# Fitting a nanobody to the helices of a Brevibacterium protein

The site on this Brevibacterium cold-shock DNA-binding domain protein mixes acidic and hydrophobic side chains on a largely helical surface. A binder must cover the greasy parts without stripping water from charges it cannot satisfy. All structures and outcomes here are computed, so every binding effect is a prediction rather than a measurement.

Target: MPVGRVKWFDQEKGFGFVTSDEGDMFLHQTALPDGVKVAPGTRLEFDVVDGRRGKQVLKARLIDAVKRNRDPKKTADMIDDVITLLEDTSAGLRQGRFPDPVFSNKVAEVLRHIADDLEG

Starting nanobody: QVQLVESGGGLVQSGDSLRLSCTASGRGFHKYSLGWYRQAPGKRRELVADISRSGSTNYADSVKGRFTISRDNTKDTVYLQMNSLKPEDTAVYYCNADLTSINFHYWGKGTQVTVSS

Co-folded model of the target and the binder:
């Protein structure tokens, strides 16, 4: 099964494109599961067919939705904890210092997790 | 960032008491869970005791009833009172500050505790 990421998607017009190792492919909302919305960067697993305007996605499934088990209390606790790290980061940056890469990568990892949780 | 400095280690005899202190520099001490870990030669670092932001404590079975952890947020300090010390308590003791929900830790450099027979 090919995999790719949503390049862009127009929610009002109901179409967009997915980028993959095999190039860009047309994505129509009818290829998505009912009630599913996508955004740039959303990871999809899909079938591909040749259409009149090139390759297009036929059936898609969200990869990331299977891995996200959202718990609002846990997300709130993570937010409270990362704020503590962000306060230190901001203070250091104002003094002209970036954090070391290990610290920076941890903060970024946590922020990405929180962003994913909030987007749903 | 937080720096942790332990003090109070030393050489004592079996049955003696010792009090370890760990002072933090930096911001937000009250936001961390604090702990003491220890590592004897050739062994893994193990949890000895921890104390949450709200003051809830937890102890390893091997030290229950002998050791007491406490914190003083006005002095940015966590303590470990060690009573009835045994030779098997001999280890380097490390202070730890923990943001539990994101599994982020600061560690001190450690202080040696040696308990002779």
């Amino acid at each position: 099964m090919p995999v790719g990421r949503v390049k862009w998607f127009d929610q009002e017009k109901g179409f967009g494109f997915v980028t993959s190792d095999e190039g860009d492919m047309f994505l129509h909302q009818t290829a998505l599961p009912d009630g599913v919305k996508v955004a740039p960067g959303t990871r999809l697993e899909f079938d591909v067919v040749d259409g009149r305007r090139g390759k297009q996605v036929l059936k898609a499934r969200l990869i990331d939705a299977v891995k996200r088990n959202r718990d609002p209390k846990k997300t709130a606790d993570m937010i409270d904890d990362v704020i503590t790290l962000l306060e230190d980061t901001s203070a250091g940056l104002r003094q002209g210092r970036f954090p070391d890469p290990v610290f920076s990568n941890k903060v970024a990892e946590v922020l990405r997790h929180i962003a994913d949780d909030l987007e749903g | 960032q937080v720096q942790l400095v332990e003090s109070g280690g030393g050489l004592v005899q079996s049955g003696d008491s010792l009090r370890l202190s760990c002072t933090a520099s930096g911001r937000g001490f009250h936001k961390y869970s604090l702990g003491w870990y220890r590592q004897a030669p050739g062994k893994r670092r193990e949890l000895v005791a921890d104390i949450s932001r709200s003051g809830s404590t937890n102890y390893a079975d091997s030290v229950k009833g002998r050791f007491t952890i406490s914190r003083d947020n006005t002095k940015d300090t966590v303590y470990l009172q060690m009573n009835s010390l045994k030779p098997e308590d001999t280890a380097v003791y490390y202070c730890n500050a923990d943001l539990t929900s994101i599994n982020f830790h600061y560690w001190g450099k450690g202080t040696q505790v040696t308990v002779s027979s």

Numbering runs sequentially along each chain, not by an antibody scheme. Every edit is to the binder, and each step is compared with the template, the best design so far.

## The CDR loops and the hydrophobic patch

Step 1. Do Arg53 to Asn, Ile102 to Val and Phe104 to Met together weaken or strengthen the grip?

Prediction: They weaken it, leaving no reliable pose. In the template, Arg53 of CDR2 forms a salt bridge with target Asp81, while Ile102 and Phe104 of CDR3 flank target Leu85. No single edit can be blamed.

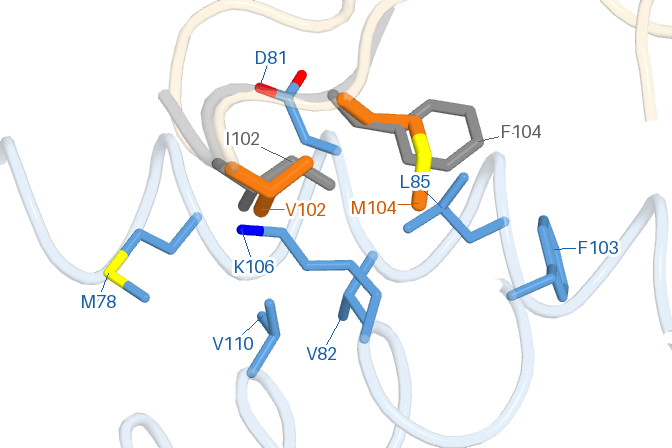
Ile102 to Val and Phe104 to Met near target Met78, Leu85 and Phe103, with old side chains gray, new ones orange and target residues blue. Throughout, dashed lines are the polar contacts of just the one model drawn; a bond that most other predictions lack is treated as absent in the text.

Step 2. Is the binder improved by Arg27 to His in CDR1?

Prediction: It appears not; binding is about the same. Arg27 grazes target Asp88 and Ala91, whereas His brushes only Asp88 and the pose shifts. The template stays.

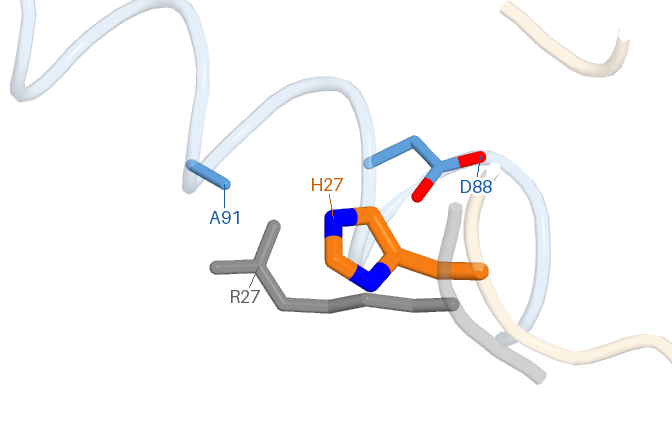
Arg27 to His beside target Asp88 and Ala91.

Step 3. Does Ile102 to Arg raise binding?

Prediction: It doesn't; it lowers it sharply. Ile102 nestles against target Met78, Asp81, Leu85 and Val110, and its backbone hydrogen-bonds to target Lys106. Arg yields no dependable pose, plausibly because this mostly greasy spot accommodates a long, charged chain poorly.

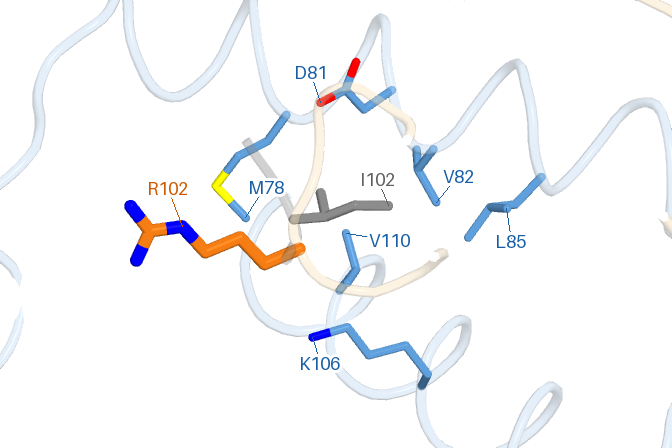
Ile102 to Arg, laid onto the template's pose, near target Met78, Leu85 and Val110.

Step 4. Does Ile102 to Thr loosen or tighten the grip?

Prediction: It loosens it greatly, with no convincing pose. Thr branches like Ile but is shorter and carries a hydroxyl, so it probably covers the same hydrophobic patch less well.

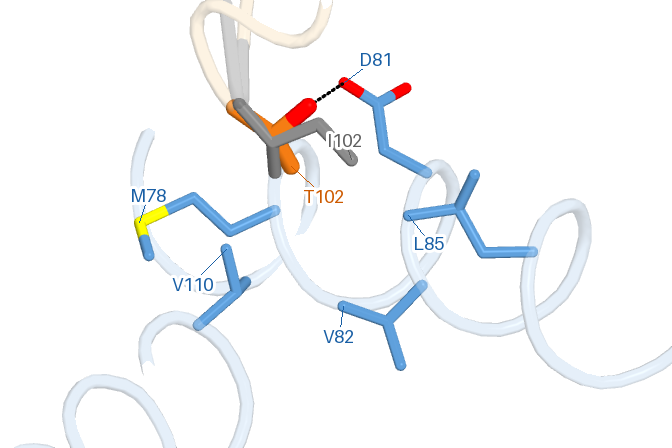
Ile102 to Thr near target Met78, Leu85 and Val110.

Step 5. Is the binder improved by Ile102 to Phe?

Prediction: It appears not; binding worsens greatly and the pose is again uncertain. Phe is hydrophobic but broad and flat, suggesting that this patch selects for shape too.

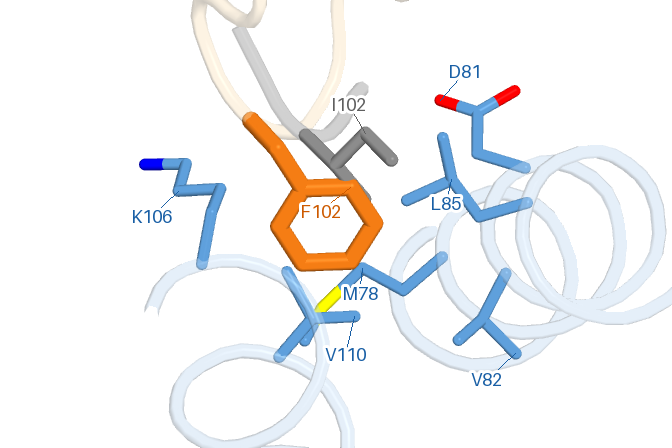
Ile102 to Phe near target Met78, Leu85 and Val110.

## CDR1, CDR3 and the acidic helix

Step 6. Does Gly28 to Asn raise binding?

Prediction: It does. Gly28 has no steady contact, whereas Asn rests on target Thr84 and hydrogen-bonds to target Glu87. Binder Lys31 loses its salt bridge to that glutamate, but the new contacts apparently outweigh the loss. This becomes the template.

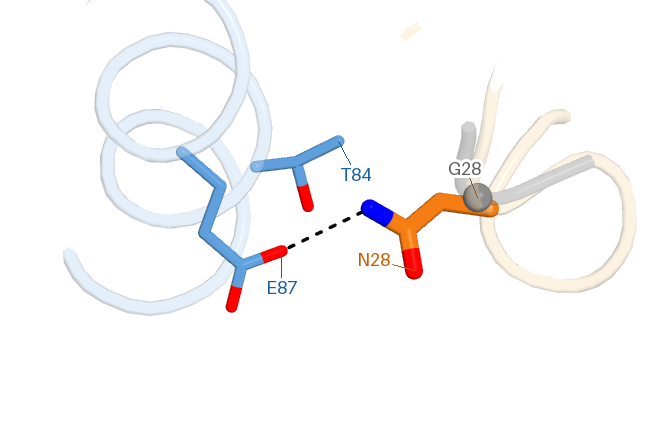
Gly28 to Asn beside target Thr84 and Glu87.

Step 7. Do Leu99 to His, Phe104 to Leu and Tyr106 to His weaken or strengthen the grip?

Prediction: They weaken it severely, and no trustworthy pose emerges. In the template, Leu99 covers target Asp81, Thr84 and Leu85, Phe104 meets target Leu85, Phe103 and Lys106, and binder Tyr106 only skims the surface. Lost hydrophobic packing is a plausible cause, though the edits cannot be separated.

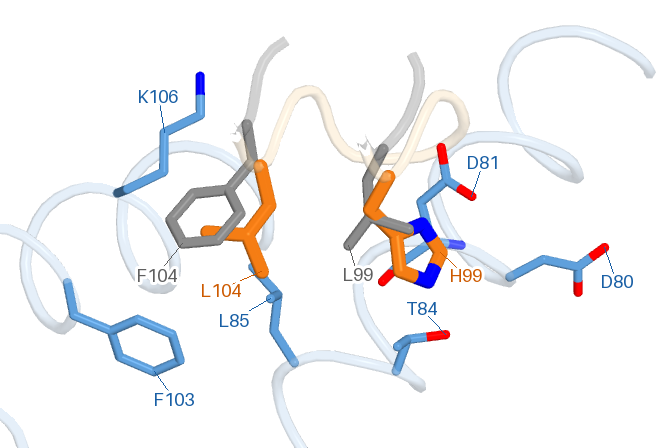
Leu99 to His and Phe104 to Leu, laid onto the template's pose, near target Thr84, Leu85 and Phe103.

Step 8. Is the binder improved by Arg27 to Tyr?

Prediction: It appears not; binding worsens. Arg27 now grazes target Glu87, Asp88 and Ala91, while Tyr brushes only Asp88. Binder Lys31 regains its bridge to Glu87, so the contacts offer no clear explanation.

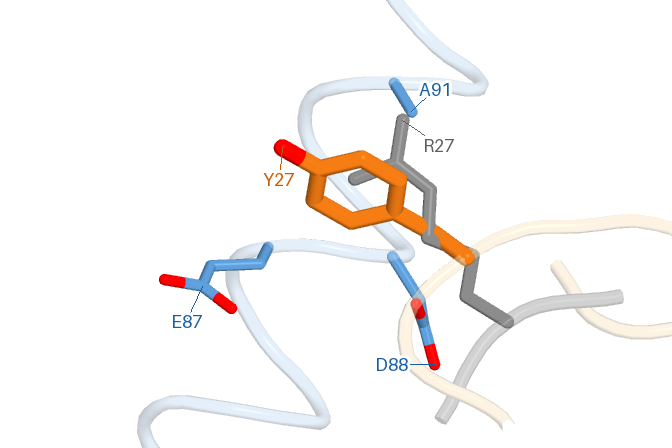
Arg27 to Tyr near target Glu87, Asp88 and Ala91.

Step 9. Does Phe104 to His raise binding?

Prediction: It doesn't; it lowers it. His still meets target Leu85 and Phe103 but loses target Lys106, and binder Asn28 slips off target Thr84. A smaller, more polar ring probably covers this surface less well.

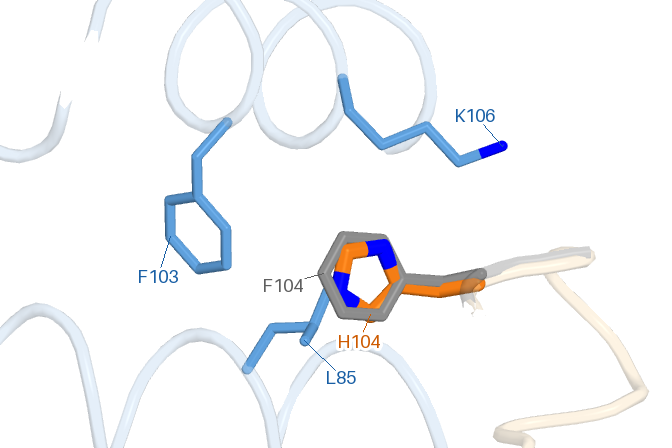
Phe104 to His against target Leu85, Phe103 and Lys106.

Step 10. Does Arg27 to Lys loosen or tighten the grip?

Prediction: It loosens it. Lys keeps the charge but makes no steady contact, and the pose shifts. Gains elsewhere do not compensate: binder Lys31 bridges to target Glu87, Tyr32 hydrogen-bonds to target Asp88, and Ile102 reaches target Val82. Charge alone seems insufficient at position 27.

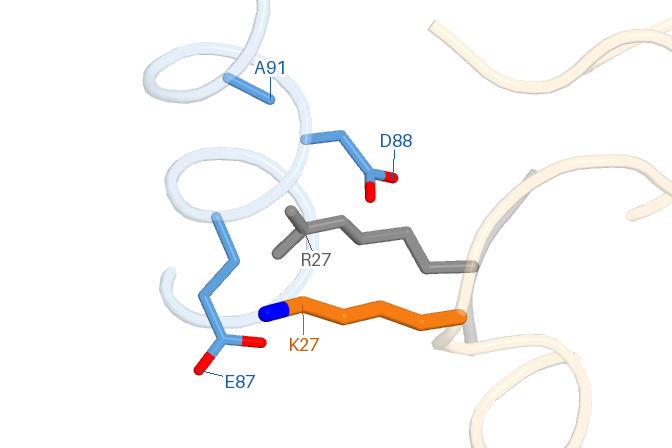
Arg27 to Lys near target Glu87, Asp88 and Ala91.

Step 11. Is the binder improved by Tyr32 to Arg?

Prediction: It appears not; binding worsens. Packing on target Thr84 gives way to a salt bridge with target Asp88. CDR3 gains contacts with target Asp81 and Val82, but Ile102 loses its backbone hydrogen bond to target Lys106. An exposed ion pair may not repay these losses.

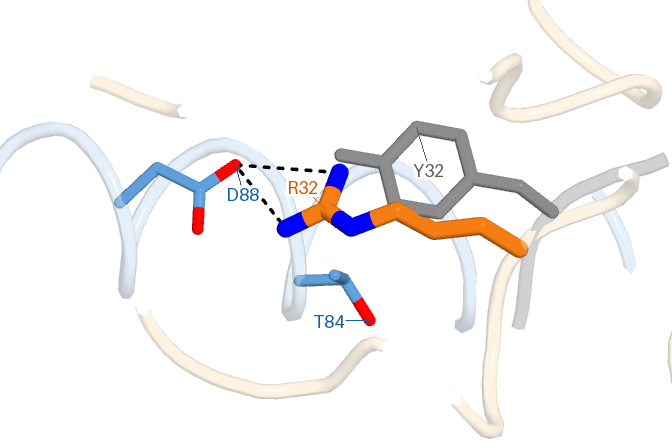
Tyr32 to Arg beside target Thr84 and Asp88.

Step 12. Do Tyr32 to Ser, Leu99 to Tyr and Asn103 to Gln raise binding?

Prediction: They don't; they lower it drastically, leaving the pose unresolved. Tyr32 and Leu99 both lean on target Thr84 in the template, while Asn103 just brushes target Lys106. Shrinking one packing residue and enlarging the other may spoil the fit.

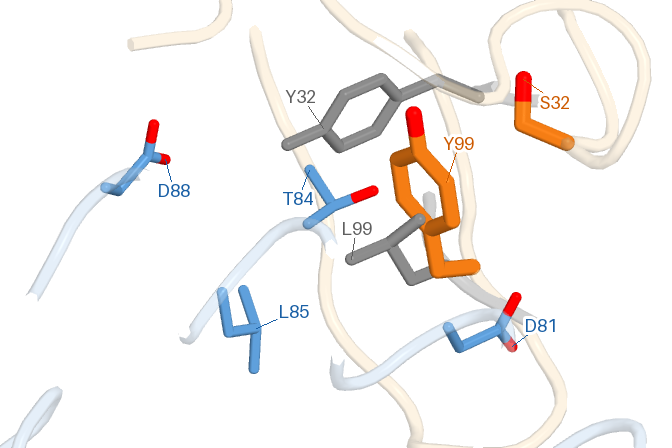
Leu99 to Tyr and Tyr32 to Ser near target Asp81, Thr84 and Leu85.

## Around target Asp81 and the rim of the site

Step 13. Does Ser101 to Ala weaken or strengthen the grip?

Prediction: It strengthens it. Ala gives up the hydroxyl's hydrogen bond to target Asp81 but keeps the backbone bond and the packing on target Asp77 and Met78. Binder Thr100 gains a backbone bond to Asp81, and Gln1 settles against target Phe103. Perhaps the backbone satisfies the carboxylate well enough, and a methyl is cheaper to bury. This becomes the template.

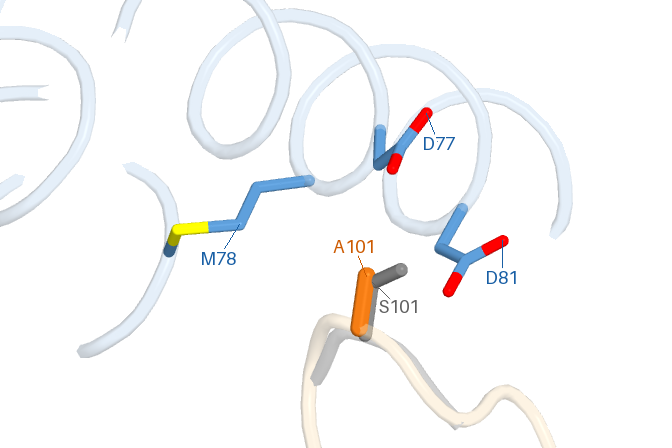
Ser101 to Ala beside target Asp77, Met78 and Asp81.

Step 14. Is the binder improved by Arg53 to Lys?

Prediction: It appears not; little changes. The salt bridge with target Asp81 fades to a glancing contact, suggesting that it contributes little. The template keeps Arg.

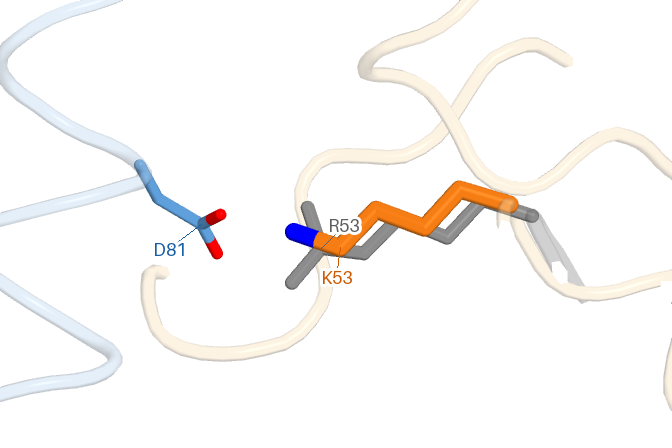
Arg53 to Lys beside target Asp81.

Step 15. Do Arg27 to Glu, Ile102 to Ser and Asn103 to Tyr raise binding?

Prediction: They don't; it falls steeply, with no credible pose. Glu brings negative charge toward target Glu87 and Asp88, and Ser removes Ile102's hydrophobic bulk. The latter echoes step 4, though any of the edits could contribute.

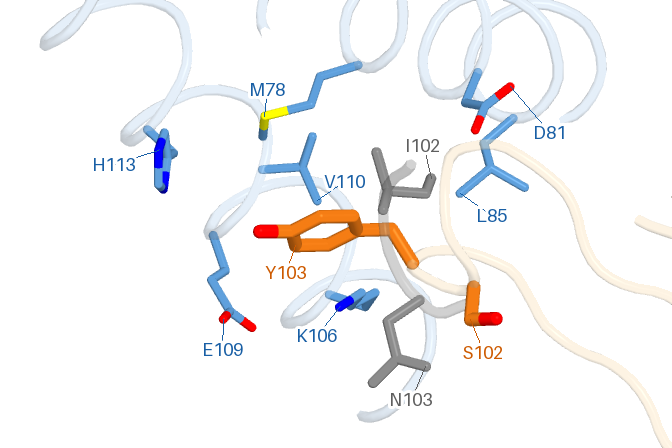
Asn103 to Tyr and Ile102 to Ser, laid onto the template's pose, near target Met78, Lys106 and Val110.

Step 16. Does His30 to Glu loosen or tighten the grip?

Prediction: Neither; it is essentially unchanged. This CDR1 position makes no steady contact with either side chain, which probably explains why an acid is tolerated. The template keeps His.

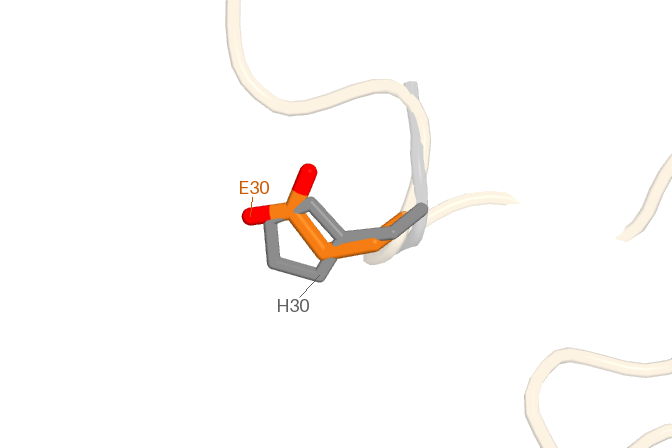
His30 to Glu, with no target residue close enough to draw.

Step 17. Is the binder improved by Leu99 to Asn, Ala101 to Gln and Asn103 to Ser?

Prediction: It appears not; binding worsens greatly and no firm pose remains. Polar amides replace the nonpolar side chains lying along target Asp77 to Leu85, and Gln may crowd Ala's space. Individual effects remain unknown.

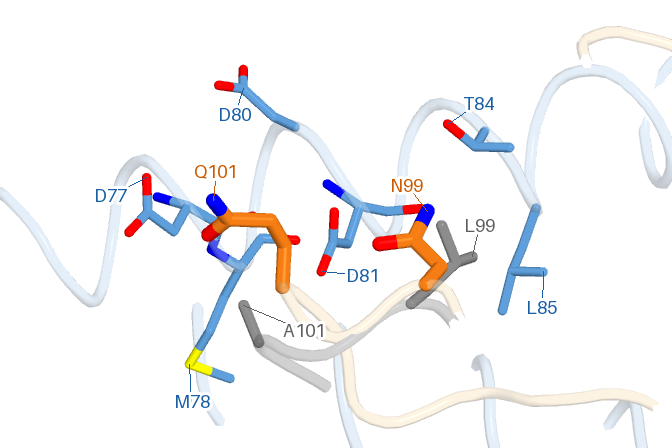
Ala101 to Gln and Leu99 to Asn, laid onto the template's pose, near target Met78, Asp81 and Leu85.

Step 18. Do Ser52 to Asp, Thr57 to Ala and Phe104 to Trp raise binding?

Prediction: They do. The CDR2 positions make no steady contact before or after. Trp keeps Phe's contacts with target Leu85, Phe103 and Lys106 and also reaches target Val102. Its broader ring may explain the gain, but no variant isolates it. All three edits are kept.

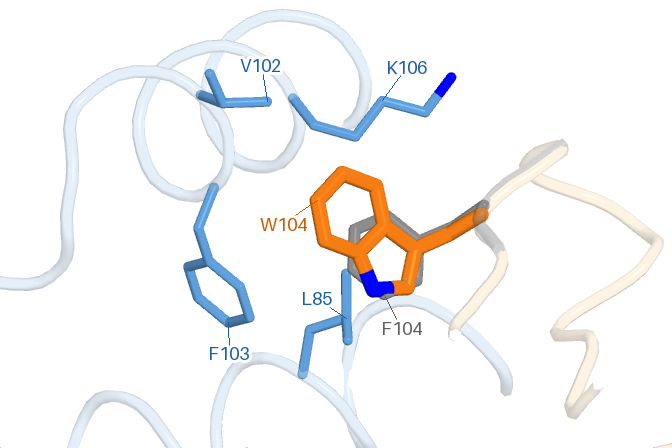
Phe104 to Trp against target Leu85, Val102, Phe103 and Lys106.

## The whole interface

The best design comes from step 18 and carries Gly28 to Asn, Ser52 to Asp, Thr57 to Ala, Ser101 to Ala and Phe104 to Trp. It is predicted to bind far better than the start, with a confidently modelled interface.

Final nanobody: QVQLVESGGGLVQSGDSLRLSCTASGRNFHKYSLGWYRQAPGKRRELVADIDRSGSANYADSVKGRFTISRDNTKDTVYLQMNSLKPEDTAVYYCNADLTAINWHYWGKGTQVTVSS

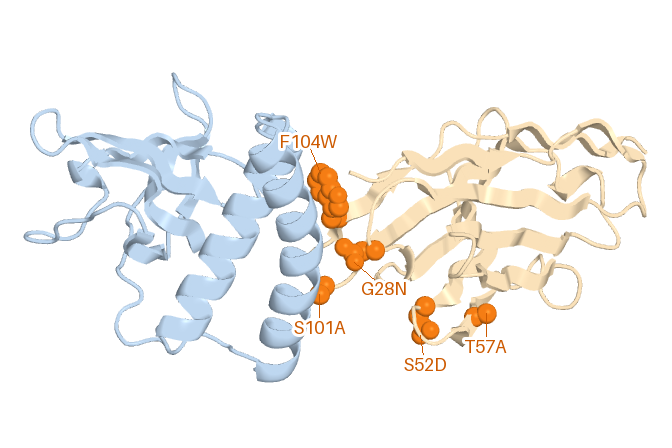
The final complex, with the target pale blue, the binder pale orange and the changed side chains as orange spheres.

The predictions favor a hydrophobic CDR3 around target Leu85: Ile at binder position 102, a large aromatic at 104 and, on evidence from combined edits only, Leu at 99. They favor small, nonpolar Ala at 101, with the backbone at 100 and 101 bonding to target Asp81. In CDR1, they favor Asn28 and Tyr32 on target Thr84, with Asn28 and Lys31 both engaging target Glu87 in the final model.

They disfavor Arg, Thr or Phe at binder position 102, His at 104, and Tyr or Lys at 27. They also caution against trading packing for a salt bridge, as Arg at 32 does, simply because the site is acidic.